Nanobody Variants Against a Bacterial DUF559 Protein

A tryptophan lies on a beta strand of our target, a bacterial DUF559 domain-containing protein, with a phenylalanine and an arginine just before it and acid-bearing helices nearby.

The target sequence: MQRKWIFARKLRNEATDAEQHLWRYLRREQLAGFKFRRQYPIAGYIVDFVCLSARLVLELDGGQHLDALSYDIKRTQALESEGYRVLRFWNDDVLLRREAVLEEVLRHLPRGDEGG

Our starting binder, a nanobody: EVQLVESGGGLVQPGGSLTLSCAASGFTISSWAMAWYRQAPGKKRELVAGITSGGRTNYMDSVKGRFTISRDNAKNSVYLQMNSLRAEDTAVYYCATTPLNTLFSLEGGKADLWGQGTLVTVSS

Predicted starting complex, target first:
């Protein structure tokens, strides 16, 4: 039988790994030139990542919520009332399917005009 | 109250078409992934089609080319256009959402909110 504190430590480590993994590809404006910030306060919540210019919030989730739906709805509604779109991803998708996650993020970032 | 309400089910002959609708209330779907699942008698519930908030779609193999999922955020609704229906498409169809814009898999159980379902019967 697995020890309780080893299991809890593994879960915390996976969440930290997913946030660090995604940040490595968002930082320094490397995703289509958009600036992302970490752990940013909006509407009374601290969001995992945000691109202020695109009004896009990214949230990562480890899947350990029994009553998460009502909390996620409240949180999303508060952020949407401030003009933000909210994307949530499983930590597993970030760690194992990063390119697809970044592709979905790109779908919500503004495209420049083709004026040139 | 937060809910999803399906409509559009019914009896149809093989080769026919139906459009299912799912209306959301108590929240807006614009930031959410939406999906259609189905459950035939004696079978497990299975993912039929999903659509992310960004418009990325995914379909189970047996419905590709015949079914189309779409969303209309202004009407707070999701649709499933079903063409070339077959007897094996007979099932109760459920609209579902997850707060996560995950890449869809055929593994069920990650949806957090479900409708009551609408029955589709394809009689031979």
């Amino acid at each position: 039988m697995q020890r309780k504190w080893i299991f809890a430590r593994k879960l915390r480590n996976e969440a930290t790994d997913a946030e660090q993994h995604l940040w490595r590809y968002l930082r320094r404006e490397q995703l289509a030139g958009f600036k992302f910030r970490r752990q940013y306060p909006i509407a009374g919540y601290i969001v995992d990542f945000v691109c202020l210019s695109a009004r896009l919030v990214l949230e990562l989730d480890g899947g350990q919520h029994l009553d998460a739906l009502s909390y996620d709805i409240k949180r999303t509604q508060a952020l949407e009332s401030e003009g933000y779109r909210v994307l949530r991803f499983w930590n597993d998708d970030v760690l194992l399917r990063r390119e697809a996650v970044l592709e979905e993020v790109l779908r919500h970032l503004p495209r420049g005009d083709e004026g040139g | 109250e937060v809910q999803l309400v399906e409509s559009g089910g019914g009896l149809v002959q093989p080769g026919g078409s139906l459009t299912l609708s799912c209306a959301a209330s108590g929240f807006t779907i614009s930031s959410w992934a939406m999906a259609w699942y189905r459950q035939a008698p004696g079978k497990k519930r299975e993912l039929v089609a999903g659509i992310t908030s960004g418009g990325r779609t995914n379909y189970m193999d047996s419905v590709k080319g015949r079914f189309t999922i779409s969303r209309d955020n202004a009407k707070n609704s999701v649709y499933l256009q079903m063409n070339s229906l077959r007897a094996e498409d007979t099932a109760v169809y459920y609209c579902a959402t997850t707060p996560l814009n995950t890449l869809f898999s055929l593994e069920g159980g990650k949806a957090d909110l479900w409708g009551q379902g609408t029955l589709v019967t394809v009689s031979s």

Every structure and binding effect here comes from a predictive model, not from laboratory measurement. Numbering runs sequentially along each chain rather than by an antibody scheme.

At the outset, the binder's CDR3 loop lies against target Arg88 and Trp90, CDR1 meets target Leu69, Ile73 and Glu80, and CDR2 faces target Glu104 and His108. Each round mutates the best binder so far, which we call the parent sequence.

1. Would histidine in place of Gly26 and glutamate in place of Leu100 make a stronger or a weaker candidate? Weaker, the prediction suggests. In the parent sequence, Gly26 hydrogen-bonds through its backbone to target Gln77, and Leu100 rests against target Asp61, Arg88 and Trp90. The variant has no reliable placement. A carboxylate beside Asp61 may be repelled, though either mutation could be responsible.

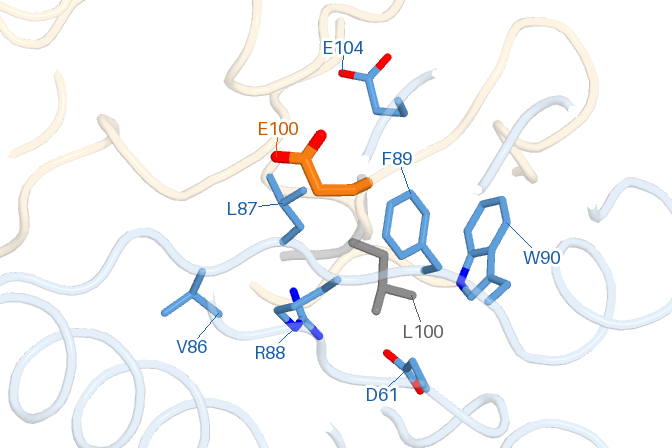
Glutamate in place of Leu100 near target Asp61, Arg88 and Trp90, with the old side chain gray, the new orange and target residues blue. Throughout, dashed lines are the polar contacts of just the one model drawn; only those that persist from model to model count as bonds in the text.

2. Can you tell whether tyrosine in place of both Trp32 and Pro99, with glycine in place of Ser53, damages the interface? Yes, predicted binding suffers badly. Trp32 normally covers target Leu69 and Ile73, Ser53 hydrogen-bonds to target His108, and Pro99 leans on target Arg88. With all three altered and no dependable pose, we cannot apportion the blame.

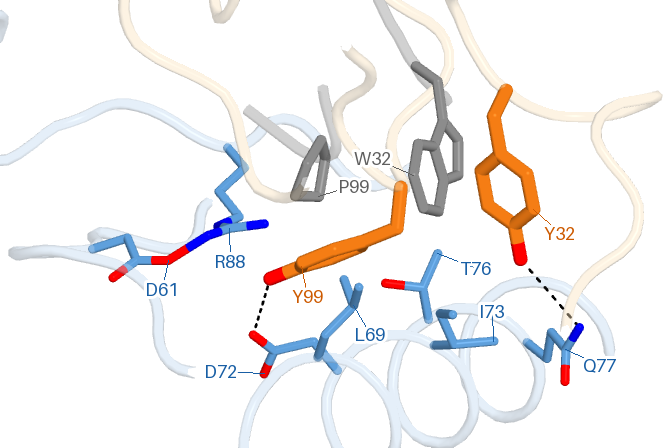
Tyrosines in place of Trp32 and Pro99, with target Leu69, Ile73 and Arg88.

3. Is binding lost with lysine in place of Ser31 and glycine in place of Thr102? Yes, computed binding declines steeply. Ser31 hydrogen-bonds to the target's Glu80 and Val86 backbone, and Thr102 to its Asp93. The new arrangement is uncertain, but lysine may be too long for the serine's niche, and glycine has no hydroxyl to offer.

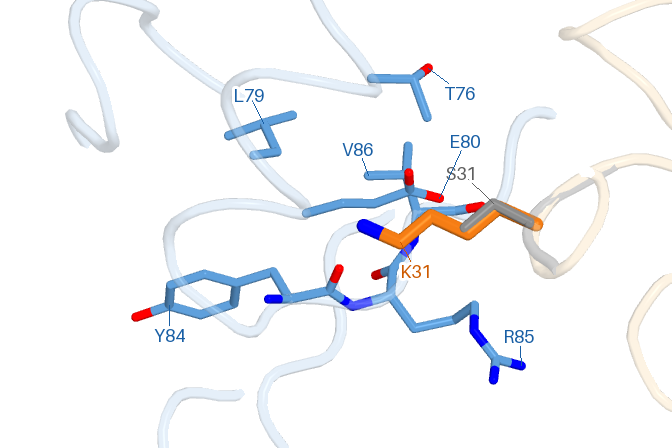
Lysine in place of Ser31, laid onto the earlier pose beside target Glu80 and Val86.

4. Would you agree that glycine in place of Arg56 and histidine in place of Phe104 make a better binder? The model agrees, by a wide margin. Arg56 forms a salt bridge with target Glu103 but also presses against the like-charged target Arg107, which Gly56 only grazes. His104 reaches target Arg97, whereas Phe104 has no consistent partner. Relief of repulsion, the added contact or both may explain the gain, and both mutations carry forward.

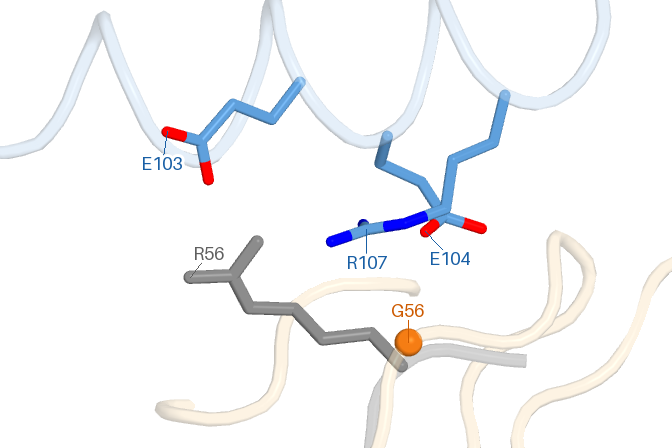
Glycine in place of Arg56, with target Glu103, Glu104 and Arg107.

5. Is the candidate stronger or weaker with arginine in place of Trp32 and leucine in place of Gly54? Much weaker, by prediction, and no convincing complex emerges. Arginine brings charge where tryptophan covers the target's hydrophobic Leu69 and Ile73. Leucine may crowd the spot where the Gly54 backbone hydrogen-bonds to target Glu104 and His108.

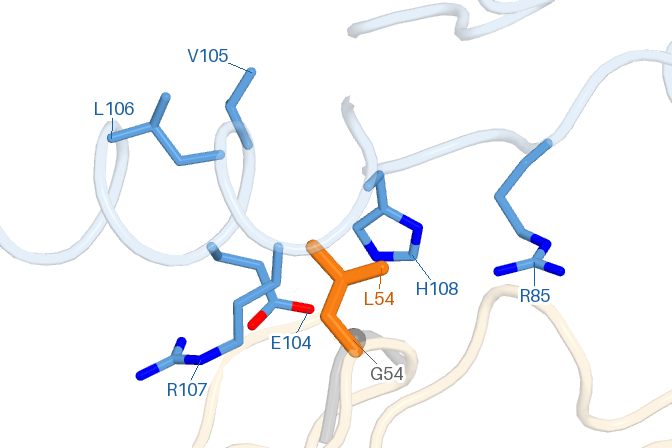
Leucine in place of Gly54, laid onto the earlier pose beside target Glu104 and His108.

6. Do threonine in place of Ser53, valine in place of Thr102 and glutamate in place of His104 harm the interface? Yes, modelled binding suffers greatly. Thr53 keeps the hydrogen bond to target His108 but not the one to target Glu104. Val102 settles against target Ala100 and Val101, giving up threonine's bond to target Asp93. The new glutamate only brushes target Asp93 and Arg97, and binder Trp32 leaves target Leu69. Removing a partner from Asp93 while adding an acid nearby is plausibly costly.

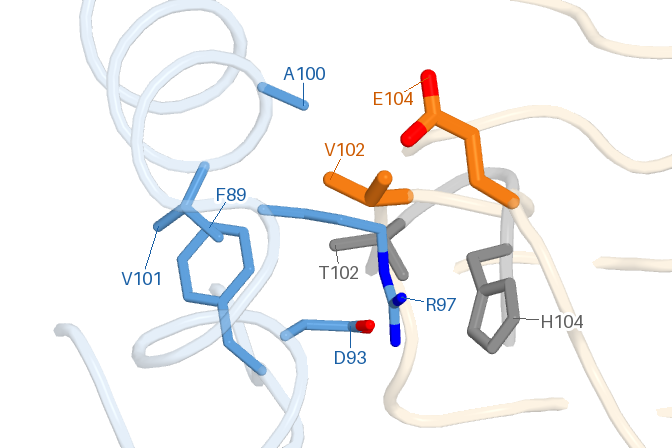
Valine in place of Thr102 and glutamate in place of His104, with target Asp93 and Arg97.

7. Is binding lost with tyrosine in place of Leu100 and serine in place of Asn101? No, a gain is predicted. Tyr100 keeps leucine's contacts with target Arg88, Phe89 and Trp90 and adds a hydrogen bond to target Asp61. Ser101 preserves the backbone pairing with Arg88, adds a side-chain bond to that backbone, and nestles against target Leu87 and Phe89. Both hydroxyls appear useful, and the pair joins the parent sequence.

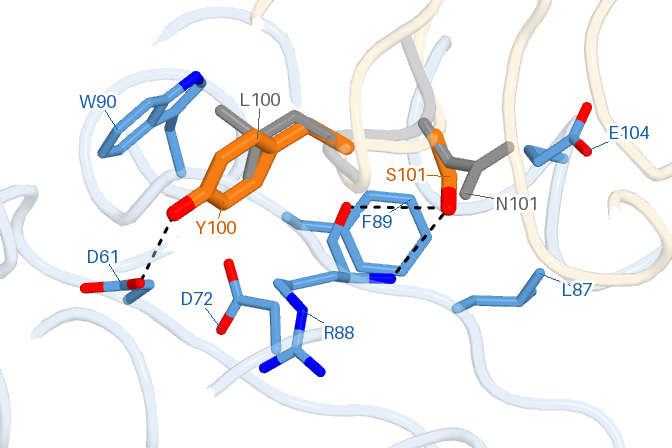
Tyrosine in place of Leu100 and serine in place of Asn101, with target Asp61 and Arg88.

8. Suppose we claim that arginine in place of both Gly56 and Tyr100 improves on the parent sequence: do you agree? The model disagrees, predicting worse binding. Arg56 regains its salt bridge to target Glu103, along with its closeness to target Arg107. Arg100 trades tyrosine's hydrogen bond for salt bridges with target Asp61 and Asp72, yet lies against target Arg88. Neighbouring positive charges may outweigh the new bridges.

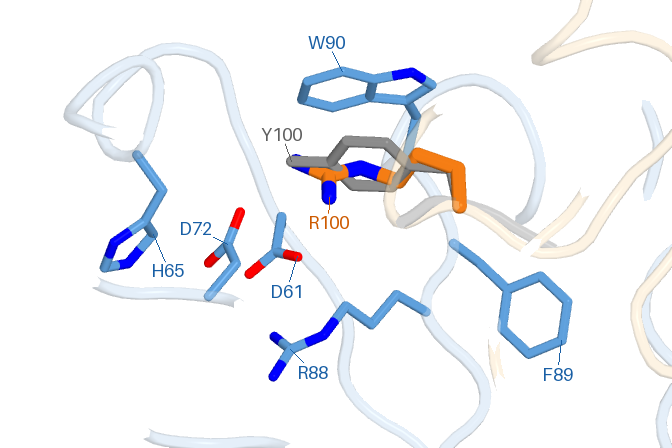
Arginine in place of Tyr100, with target Asp61, Asp72 and Arg88.

9. Would tyrosine in place of Trp32 and aspartate in place of Ser53 strengthen or weaken binding? Weaken it severely, the model indicates, leaving the pose in doubt. Ser53 hydrogen-bonds to target Glu104 and His108, so aspartate would face another acid. Tyrosine may also cover target Leu69 and Ile73 less fully than tryptophan, though neither this round nor round 2 isolates it.

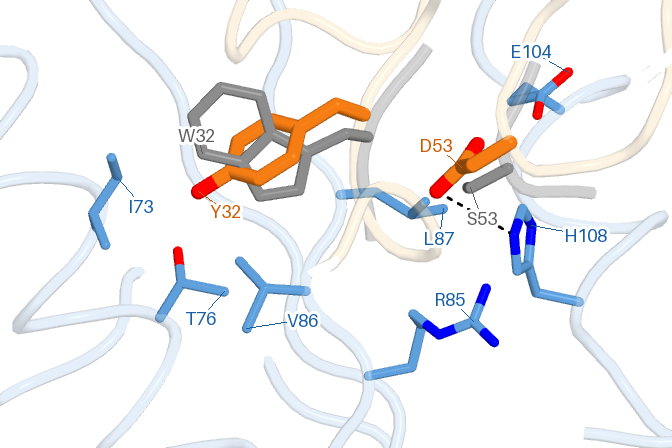
Aspartate in place of Ser53 and tyrosine in place of Trp32, with target Ile73, Glu104 and His108.

10. Can you say whether arginine in place of Ser53 and aspartate in place of Ser101 damage the interface? Yes, binding is expected to suffer heavily. Ser53 bonds to target Glu104 and His108, while Ser101 fits against the target strand at Arg88. Without a trustworthy structure, we can only suspect that arginine is too bulky, or that aspartate cannot replace serine as a hydrogen-bond donor.

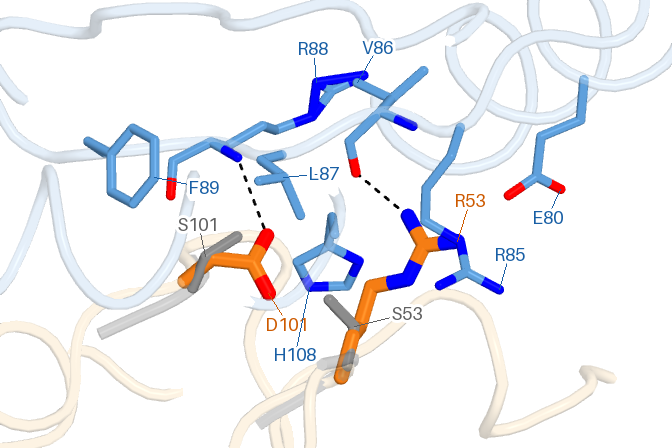
Aspartate in place of Ser101 and arginine in place of Ser53, with target Arg88 and His108.

11. Do we lose binding with serine in place of both Gly56 and His104, plus tyrosine in place of Pro99? Yes, predicted binding falls sharply. Ser56, like glycine, skims target Arg107. Tyr99 keeps proline's contact with target Asp72 and adds a backbone hydrogen bond to target Arg88, while Ser104 exchanges target Arg97 for a bond to target Asp93. These contacts hardly explain the fall, but binder Ser31 loses its bond to target Glu80, which may matter more.

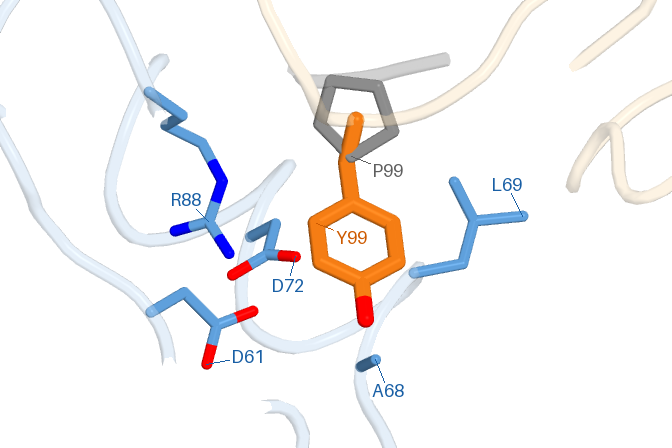
Tyrosine in place of Pro99, with target Asp72 and Arg88.

12. Asparagine in place of both Phe27 and Ser31, with tyrosine in place of Ser101, gives a better binder: agree or disagree? Disagree, for computed binding is far worse. Phe27 ordinarily touches target Ile73, and the serines hydrogen-bond to the target backbone at Val86 and Arg88. The variant finds no credible pose, perhaps because larger side chains obstruct these close approaches.

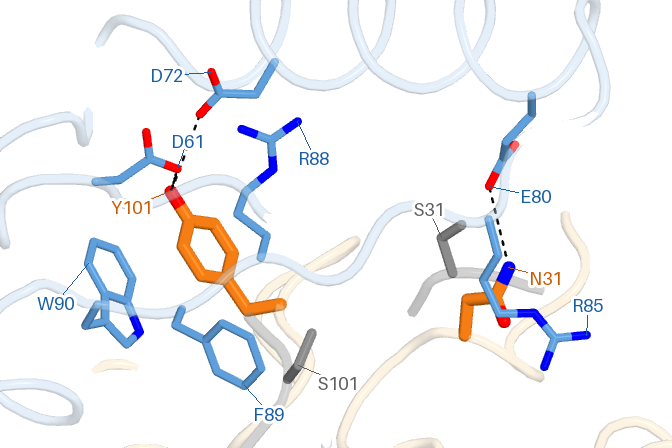
Tyrosine in place of Ser101 and asparagine in place of Ser31, with target Glu80 and Arg88.

13. Would tyrosine in place of Ser30 and histidine in place of Ser31 give a stronger or a weaker candidate? Weaker, in the model. His31 retains serine's hydrogen bonds to target Glu80 and Val86 and touches more of the surrounding surface. Tyr30, however, loses serine's backbone bond to target Arg85 and scarcely reaches that residue. The lost bond or the added bulk could account for the decline.

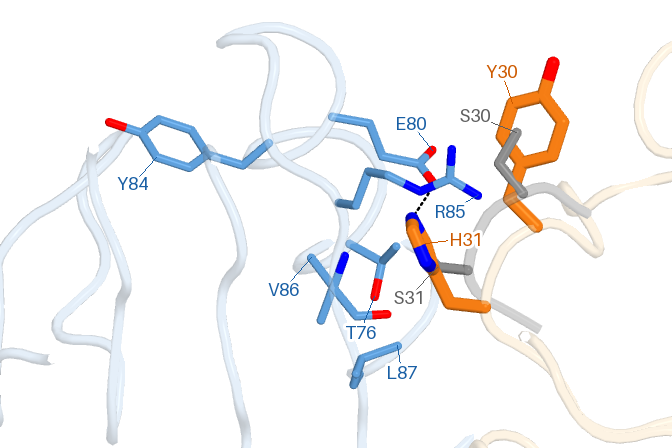
Histidine in place of Ser31 and tyrosine in place of Ser30, with target Glu80, Arg85 and Val86.

14. Is the interface damaged by glutamine in place of Ser30 and phenylalanine in place of Ser31? Yes, the predicted damage is large. Phe31 lies against target Arg85, Val86, Leu87 and His108, but the serines' hydrogen bonds to target Glu80, Arg85 and Val86 vanish, and Gln30 contributes only a glancing touch. Hydrophobic contact seems a poor substitute for polar pairing here.

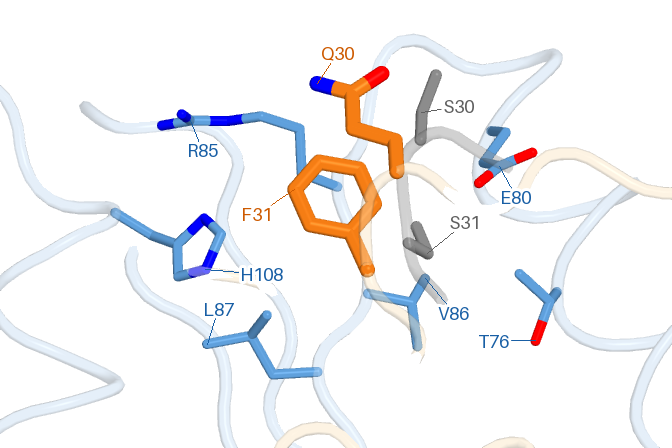
Phenylalanine in place of Ser31 and glutamine in place of Ser30, with target Glu80, Arg85 and Val86.

15. Is binding lost with tryptophan in place of Ser31 and leucine in place of Asp112? Yes, modelled binding drops a long way. Trp31 meets target Glu80 and Val86 without serine's hydrogen bonds, and Leu112 has less contact with target Leu69 than aspartate does. Binder Gly26 and Ser30 also lose their backbone bonds to the target, suggesting that the large ring displaces CDR1.

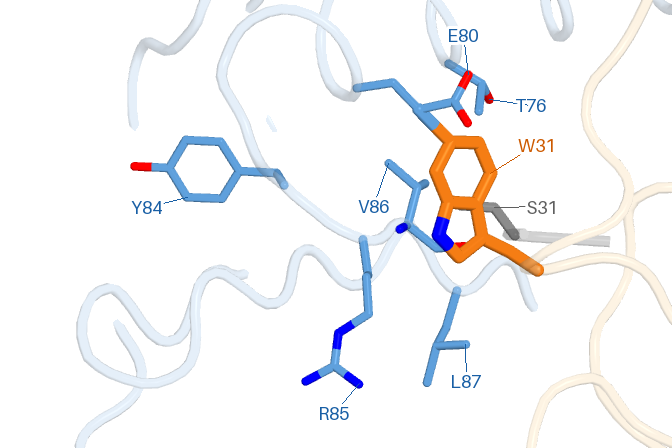
Tryptophan in place of Ser31, with target Thr76, Glu80 and Val86.

16. Would you accept that glycine in place of both Ser53 and His104, with phenylalanine in place of Ser105, beats the parent sequence? The model does, predicting better binding. Phe105 rests on target Trp90, which serine hardly reaches. Gly104 swaps contact with target Arg97 for a backbone bond to target Asp93, and binder Tyr100 gains a bond to the backbone of target Gly63. Together these apparently outweigh losing Ser53's bonds to target Glu104 and His108, along with some CDR1 contacts. All three mutations are kept.

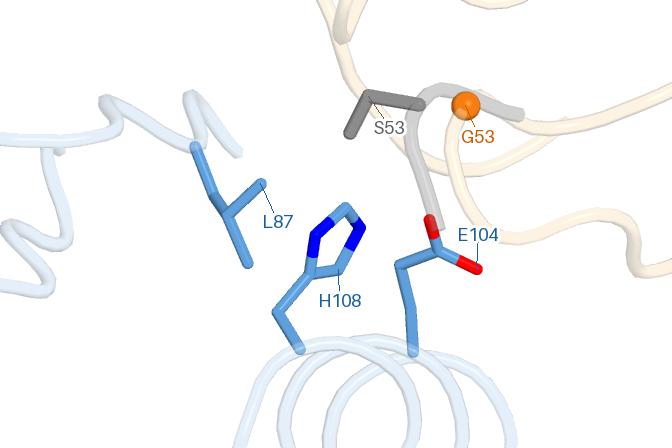
Glycine in place of Ser53, with target Leu87, Glu104 and His108.

17. Would arginine in place of Tyr100 and isoleucine in place of Ser101 make the candidate stronger or weaker? Far weaker, according to the prediction. Arg100 forms salt bridges with target Asp61 and Asp72, but abandons target Phe89 and Trp90 and sits near the positive target Arg88. Ile101 loses serine's hydrogen bonds to Arg88. The pose shifts, with binder Thr102 taking over the backbone pairing and releasing target Asp93, so CDR3 seems to slip out of register.

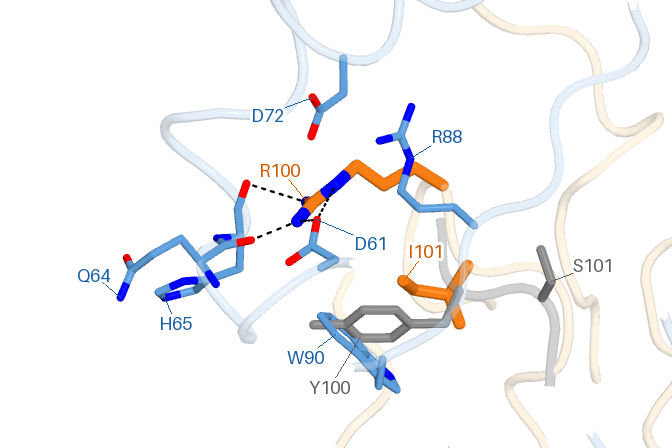
Arginine in place of Tyr100 and isoleucine in place of Ser101 near target Asp61, Asp72 and Arg88, with the old binder laid onto the new pose.

The best design overall is that of round 16, with a confidently modelled interface and far better predicted binding than the start. It differs from the start at Gly53, Gly56, Tyr100, Ser101, Gly104 and Phe105.

Its sequence: EVQLVESGGGLVQPGGSLTLSCAASGFTISSWAMAWYRQAPGKKRELVAGITGGGGTNYMDSVKGRFTISRDNAKNSVYLQMNSLRAEDTAVYYCATTPYSTLGFLEGGKADLWGQGTLVTVSS

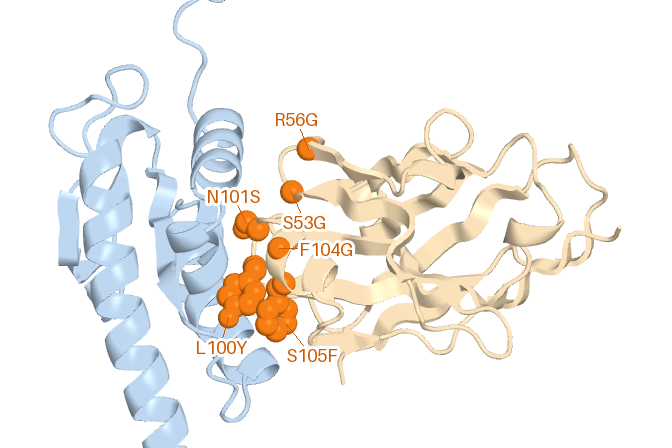
The whole final complex, with the target pale blue, the binder pale orange and side chains that differ from the start as orange spheres.

What, then, does this target want? In CDR3, the predictions favor tyrosine at 100, whose ring meets target Arg88, Phe89 and Trp90 while its hydroxyl reaches target Asp61. They favor a small serine at 101 for pairing with the target strand, and threonine at 102 for bonding to target Asp93. Glycine at 104 and an aromatic ring at 105 against Trp90 also fit, though their merits are not separated. In CDR1, they prefer serine at 31 beside the target's Val86 backbone, with aromatics at 27 and 32 on the patch around target Ile73. In CDR2, they prefer small residues at 53, 54 and 56, with Thr52 and the Gly54 backbone bonding to target Glu104.

Because the mutations come in groups, the cautions are inferences too. The predictions argue against bulk at binder positions 31, 54 and 101, either charge at 100, replacing Trp32 or Thr102, and an arginine beside target Arg107, even when it brings a salt bridge.